A minibinder against an ArsR family transcriptional regulator from Kocuria

The target, an ArsR family regulator from Kocuria, has the sequence: MTSVGSTHAAALTRFGNALSEGVRTRILLSLREAPARPTDLAESLGVSKQVVSNQLACLRGCGLVEATREGRNTWYRLADPRLGGALGELLDLVVAVDPVCCSPEGCNCA

The starting design is a 65-residue minibinder: SRKKRIESLYESFLKEKGIDVEKYMPSASDEEMFIEMAAENMNDIVKEYPELEKELDELLEKMLQ

In silico complex, binder last:
Amino acid sequence: MTSVGSTHAAALTRFGNALSEGVRTRILLSLREAPARPTDLAESLGVSKQVVSNQLACLRGCGLVEATREGRNTWYRLADPRLGGALGELLDLVVAVDPVCCSPEGCNCA
Amino acid sequence: SRKKRIESLYESFLKEKGIDVEKYMPSASDEEMFIEMAAENMNDIVKEYPELEKELDELLEKMLQ
């Protein structure tokens, strides 16, 4: 695995950028459970519909979510169910890390 | 442009019906987001003006063309 190219690093960097905004991250986590409309996400996240729509546009442009129109409603979902699983694996890793252990004051992992 | 046509259709409808343009006119950089936000605003408009529901659905169809 010594030949991982710059295209893989760039792709992971783009994905990391997608996750770097708190509202976008919360949207992705919400969509793991069920498709949702922008108005549903705005209500559940406590932010404006404009903020949700801007973040959904970003996620859609990155290929992480997709939309289906049903009359006046637009339903968003994860573009690939594997993304939900991948996010779950990441959560298992990062939630298990003790924040005190990895603090700037030092590493004191037990 | 197509985005300008779509914005004009929606704005003209709001004005014709005496509906608050400032409240219900979306701010969006592309036509797809504009239509999505306008359609969600139509759900709110229908709550206030239930008699307009059929006309709003027809307007949405025209905006999607």

The binder sits mainly on its second helix. There M33 and M37 pack around the target's S53, E36 hydrogen-bonds to the target's Y76, and E40 hydrogen-bonds to the backbone of the target's T39. The binder's E32 and D44 form salt bridges with the target's R60 and K49, respectively. The target's loop residue R72 meets A39, M42 and N43 from that same binder helix and E53, D57 and L60 from the third.

Every structure and change in binding described here is computed, not measured. Each step makes two substitutions in the binder and is compared with the running best.

The first step makes N to V at position 43 and L to Q at position 60, and the predicted change in binding is a large decrease. N43 hydrogen-bonds to the target's R72 and N73, which a valine side chain cannot do, while glutamine makes the packing surface beside R72 polar. The variant cannot be placed reliably, so either loss may matter.

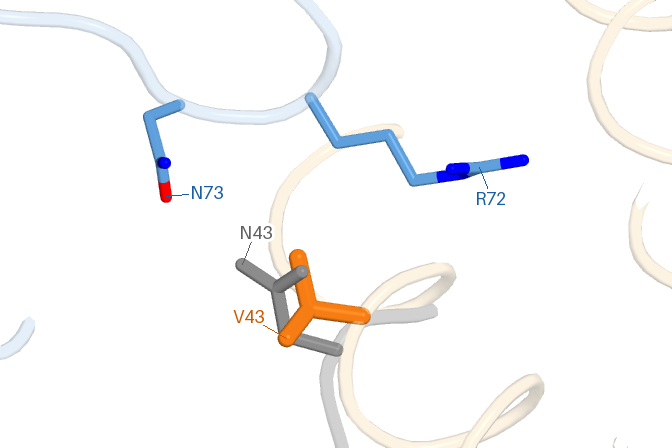
N to V at position 43 beside the target's R72 and N73, with the old side chain gray, the new one orange and target residues blue. Here and below, any dashes link polar atoms that lie close in one sampled model; the discussion ignores those that don't recur across predictions.

Once M to L at position 37 and L to I at position 60 are made, the binder is expected to grip far more loosely. L37 keeps methionine's contacts with the target's Q50 and S53 and adds K49, but I60 only grazes the target's G71 and R72. The binder's M33 and E36 also change contacts, suggesting that the new branching disturbs the fit.

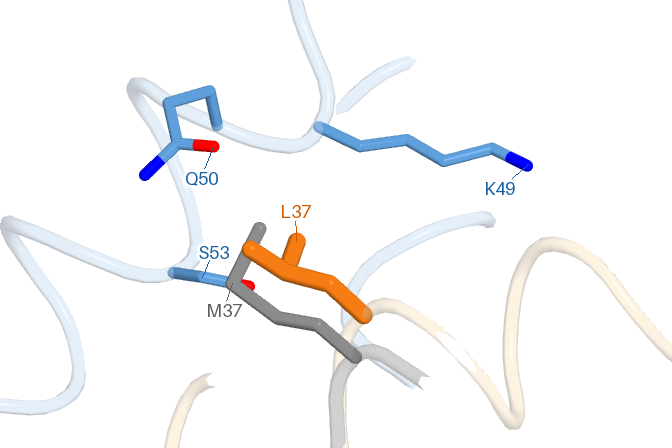
M to L at position 37, with the target's K49, Q50 and S53.

For E to H at position 36 with E to W at position 53, the computed verdict is far worse. Rings replace one glutamate that bonds to the target's Y76 and another that pairs with its R72. No dependable pose emerges; added bulk and lost negative charge are both plausible causes.

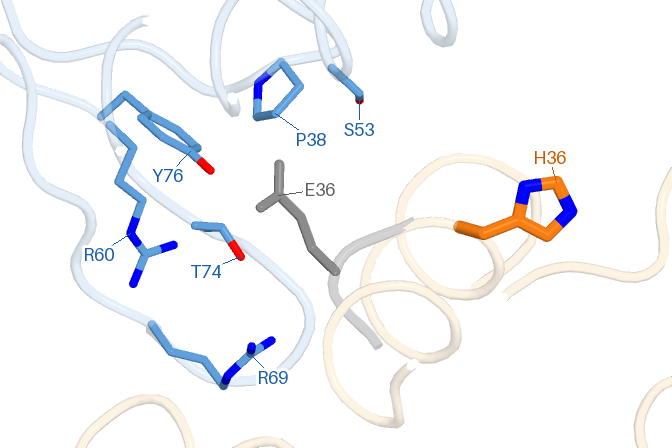
E to H at position 36, laid onto the earlier pose, with the target's P38, S53, R60, R69, T74 and Y76.

The variant with A to W at position 39 and L to Y at position 64 is predicted to bind far worse. The original residues pack against the target's R72 and R69, respectively. The new arrangement is uncertain, though tryptophan may be too large for a site that alanine occupies.

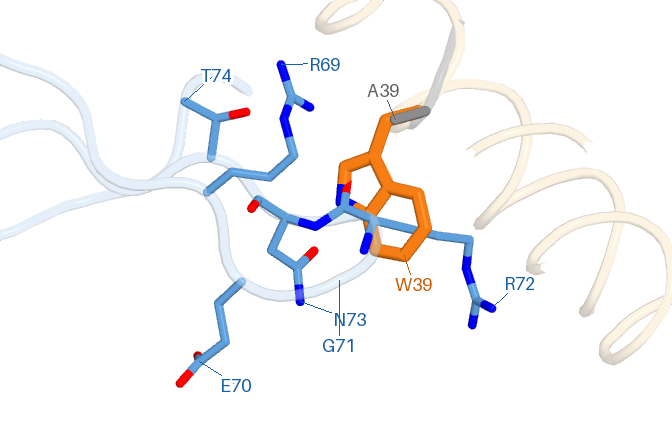
A to W at position 39, laid onto the earlier pose, with the target's R69 through T74.

Once E to D at position 32 and E to S at position 53 are introduced, the modelled interaction stays about the same. The shorter D32 loses the salt bridge to the target's R60, and the new serine barely reaches its R72. Neither bridge appears essential, and the starting design remains the running best.

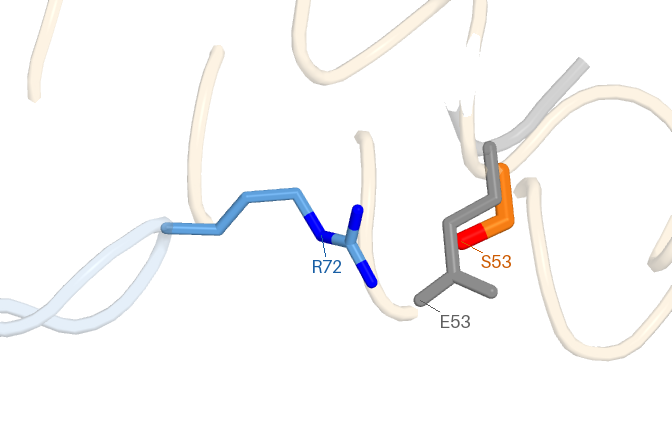
E to S at position 53, with the target's R72.

With E to K at position 32 and A to P at position 39, predicted binding falls steeply. K32 brings a positive charge close to the target's R60. The proline still packs on the target's R72 but may distort the second helix, and the binder's E40 loses its bond to the target's T39 backbone. Repulsion and distortion could both contribute.

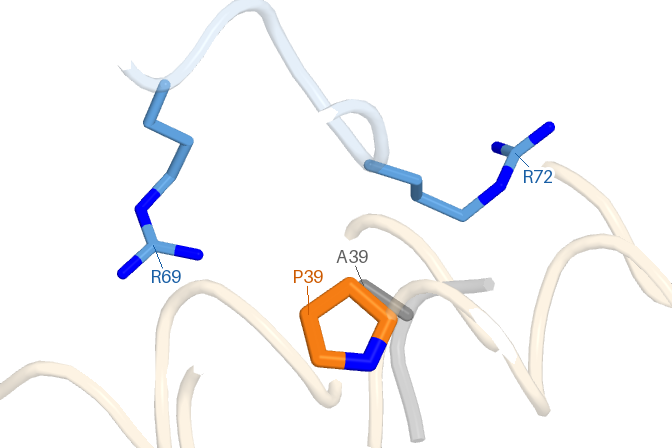
A to P at position 39, with the target's R69 and R72.

After E to D at position 36 and L to F at position 60, the expected grip is much looser. D36 trades the bond to the target's Y76 for one to T74 and salt bridges with R60 and R69, while F60 spreads over the target's R69, G71 and R72. However, the binder's E40 loses its backbone partner and E53 its salt bridge, so the local gains may come at the expense of the wider fit.

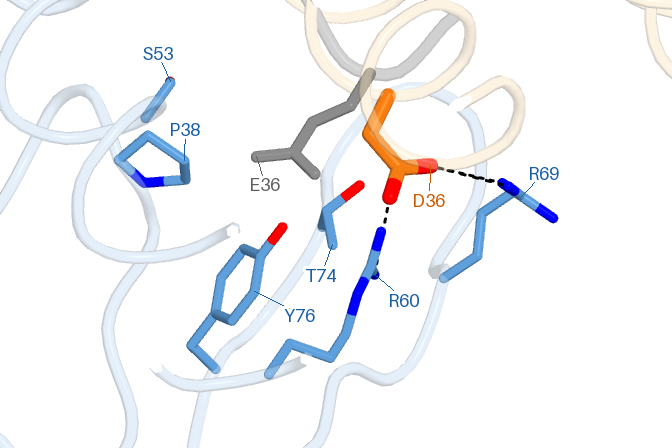
E to D at position 36, with the target's P38, S53, R60, R69, T74 and Y76.

For M to L at position 42 with D to N at position 44, the prediction is worse. Leucine packs on the target's R72 as methionine does, but neutral N44 gives up the salt bridge to the target's K49. That loss is the visible difference, although its effect is not isolated.

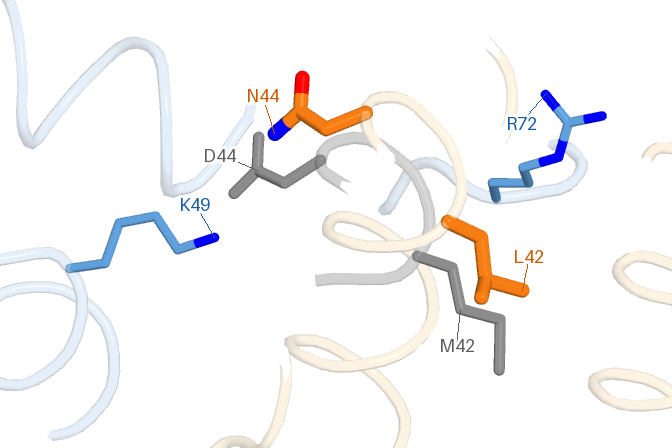
M to L at position 42 and D to N at position 44, with the target's K49 and R72.

The variant with E to T at position 36 and V to Q at position 46 is predicted to bind better. Compact T36 gives up the target's Y76, packs on its P38 and T74, and hydrogen-bonds to T74. Q46 hydrogen-bonds to the target's R72, which valine only brushes. Elsewhere, the binder's D30 pairs with the target's R60, E40 replaces D44 as the partner of the target's K49, and E53 exchanges its salt bridge to R72 for a backbone hydrogen bond. Both substitutions are carried forward in the new running best.

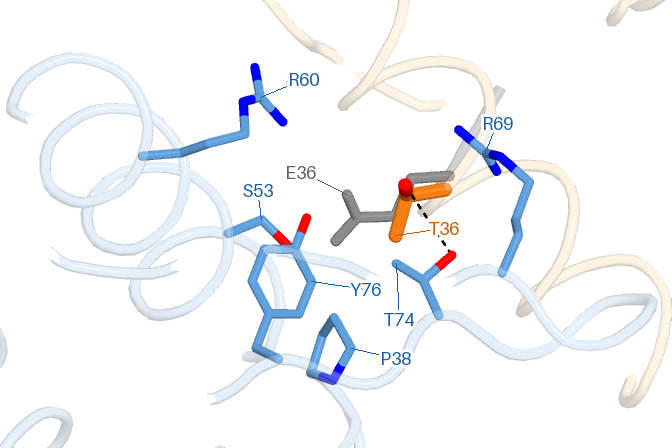
E to T at position 36, with the target's P38, S53, R60, R69, T74 and Y76.

Once E to D at position 40 and N to D at position 43 are introduced, the modelled interaction weakens greatly. D40 keeps the salt bridge to the target's K49 but loses P38 and T39. D43 pairs with the target's R72 but loses the bond to N73. Charge pairing alone seems a poor replacement for reach and packing.

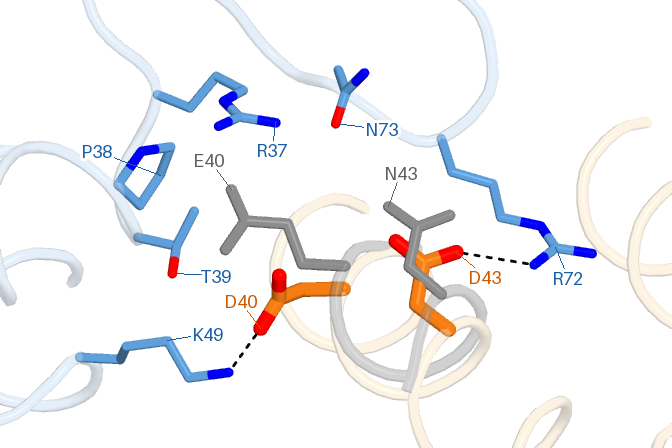
E to D at position 40 and N to D at position 43, with the target's R37, P38, T39, K49, R72 and N73.

With L to Y at position 56 and L to E at position 64, the predicted change is a large decrease. Y56 packs on the target's R72, which leucine scarcely reaches, and E64 adds a salt bridge while still packing on the target's R69. These contacts do not explain the result; the leucines may help support the binder's own fold.

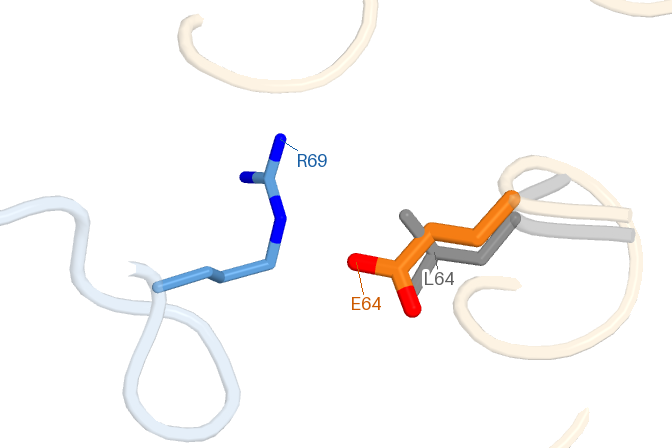
L to E at position 64, with the target's R69.

Once T to Y at position 36 and N to Y at position 43 are made, the binder is expected to hold far more loosely. Large rings replace small side chains that hydrogen-bond to the target's T74 and R72, respectively. Crowding is a reasonable inference, but there is no trustworthy pose to confirm it.

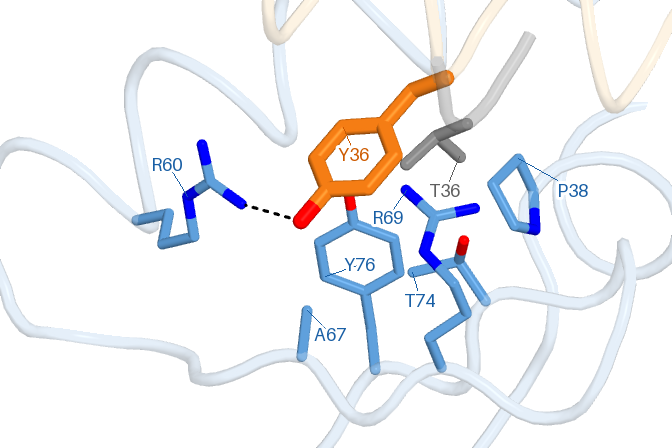
T to Y at position 36, with the target's P38, R60, A67, R69, T74 and Y76.

For E to F at position 40 with Q to A at position 46, the computed verdict is far worse. F40 packs on the target's T39 and K49 but can make neither glutamate's hydrogen bond nor its salt bridge. A46 loses the hydrogen bond to the target's R72. The binder's E53 regains its bridge to that arginine, apparently without making up the difference.

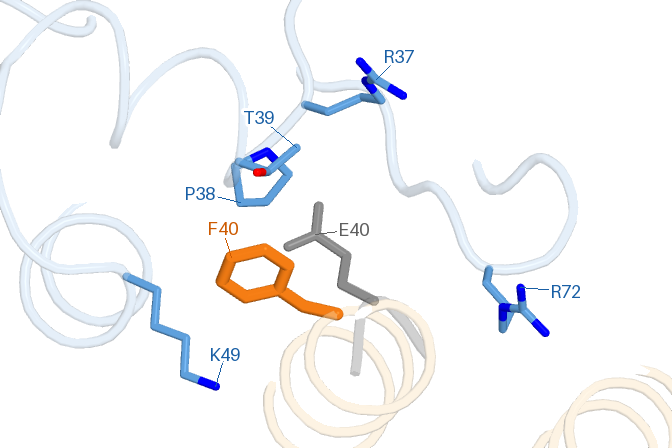
E to F at position 40, with the target's R37, P38, T39, K49 and R72.

The variant with E to R at position 32 and M to Y at position 37 is predicted to bind worse. Y37 hydrogen-bonds to the target's S53 and K49 backbone, but R32, where glutamate now makes only glancing contact, sets like charge against the target's R60. The binder's S27, D30 and T36 each lose a polar contact. As with lysine at position 32, repulsion may contribute.

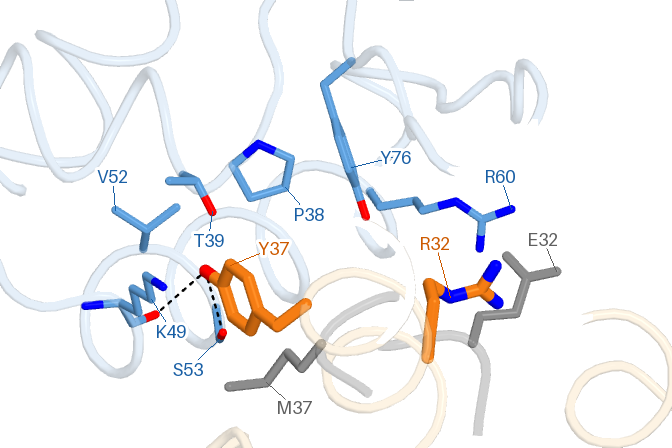
M to Y at position 37 and E to R at position 32, with the target's P38, T39, K49, V52, S53, R60 and Y76.

Once I to Q at position 35 and N to Q at position 43 are introduced, the modelled interaction weakens sharply. I35 lies at the edge of the target's R69. Glutamine at 43 keeps the amide but lengthens its reach, which may spoil the fit against the target's R72 and N73. The pose is too uncertain to tell.

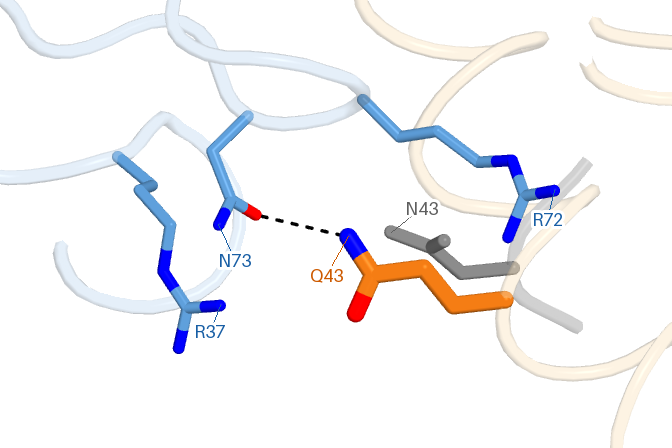
N to Q at position 43, with the target's R37, R72 and N73.

With E to Y at position 40 and E to R at position 53, predicted binding drops a long way, and no reliable pose is found. Tyrosine removes the charge that pairs with the target's K49, while arginine puts a positive charge near its R72. Both seem ill suited to this basic surface.

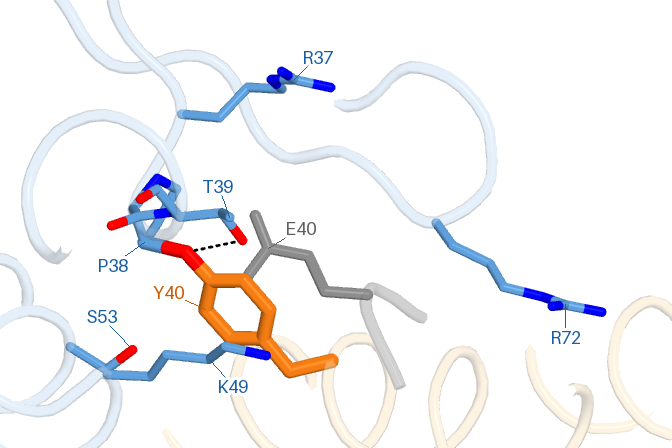
E to Y at position 40, with the target's R37, P38, T39, K49, S53 and R72.

After S to Y at position 27 and E to Y at position 32, the binder is expected to grip more tightly. Y27, in a loop, retains the backbone hydrogen bond to the target's Q50. Y32 turns a marginal contact into packing on the target's R60, A67, R69 and T74, with a backbone hydrogen bond to R69, which the binder's T36 now also bonds. The binder's D30 loses its salt bridge, and M37 leaves the target's Q50. Aromatic rings lie well against arginine, so Y32 is the likelier contributor, though it is not tested alone. Both substitutions are kept.

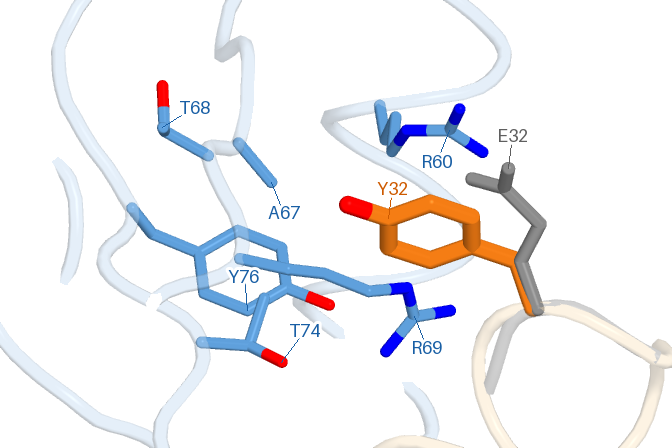
E to Y at position 32, with the target's R60, A67, T68, R69, T74 and Y76.

The best design overall carries Y27, Y32, T36 and Q46, has a confidently modelled interface, and is predicted to bind far better than the start: SRKKRIESLYESFLKEKGIDVEKYMPYASDEYMFITMAAENMNDIQKEYPELEKELDELLEKMLQ

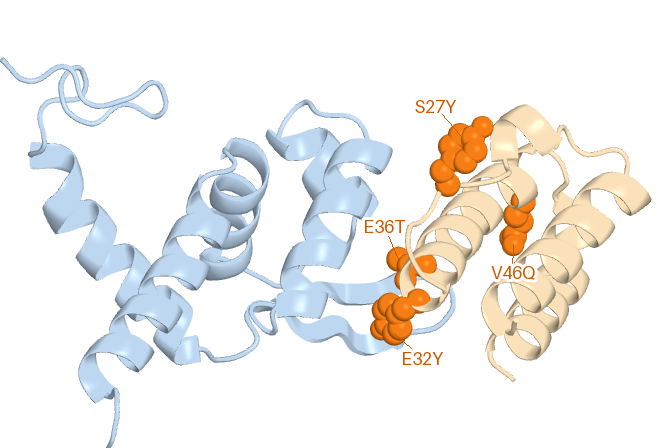
The final complex, with the target pale blue, the binder pale orange and side chains that differ from the start as orange spheres.

The predictions favor a binder that surrounds the target's R72, with small A39, nonpolar M42 and L60, hydrogen bonds from N43 and Q46, and a salt bridge from D57. At the target's R60, R69 and T74 they favor tyrosine at binder position 32, threonine at 36 and leucine at 64. Binder position 40 appears to need glutamate's length and charge to span the target's T39 backbone and K49, while M33 and M37 cover the target's S53.

They disfavor positive charge at binder positions 32 and 53, rings at 36, 39, 40 and 43, and even conservative changes to E40, N43 or L60. Since every substitution comes paired, these preferences are inferences, but together they favor well-fitted packing and hydrogen bonds over simply adding salt bridges.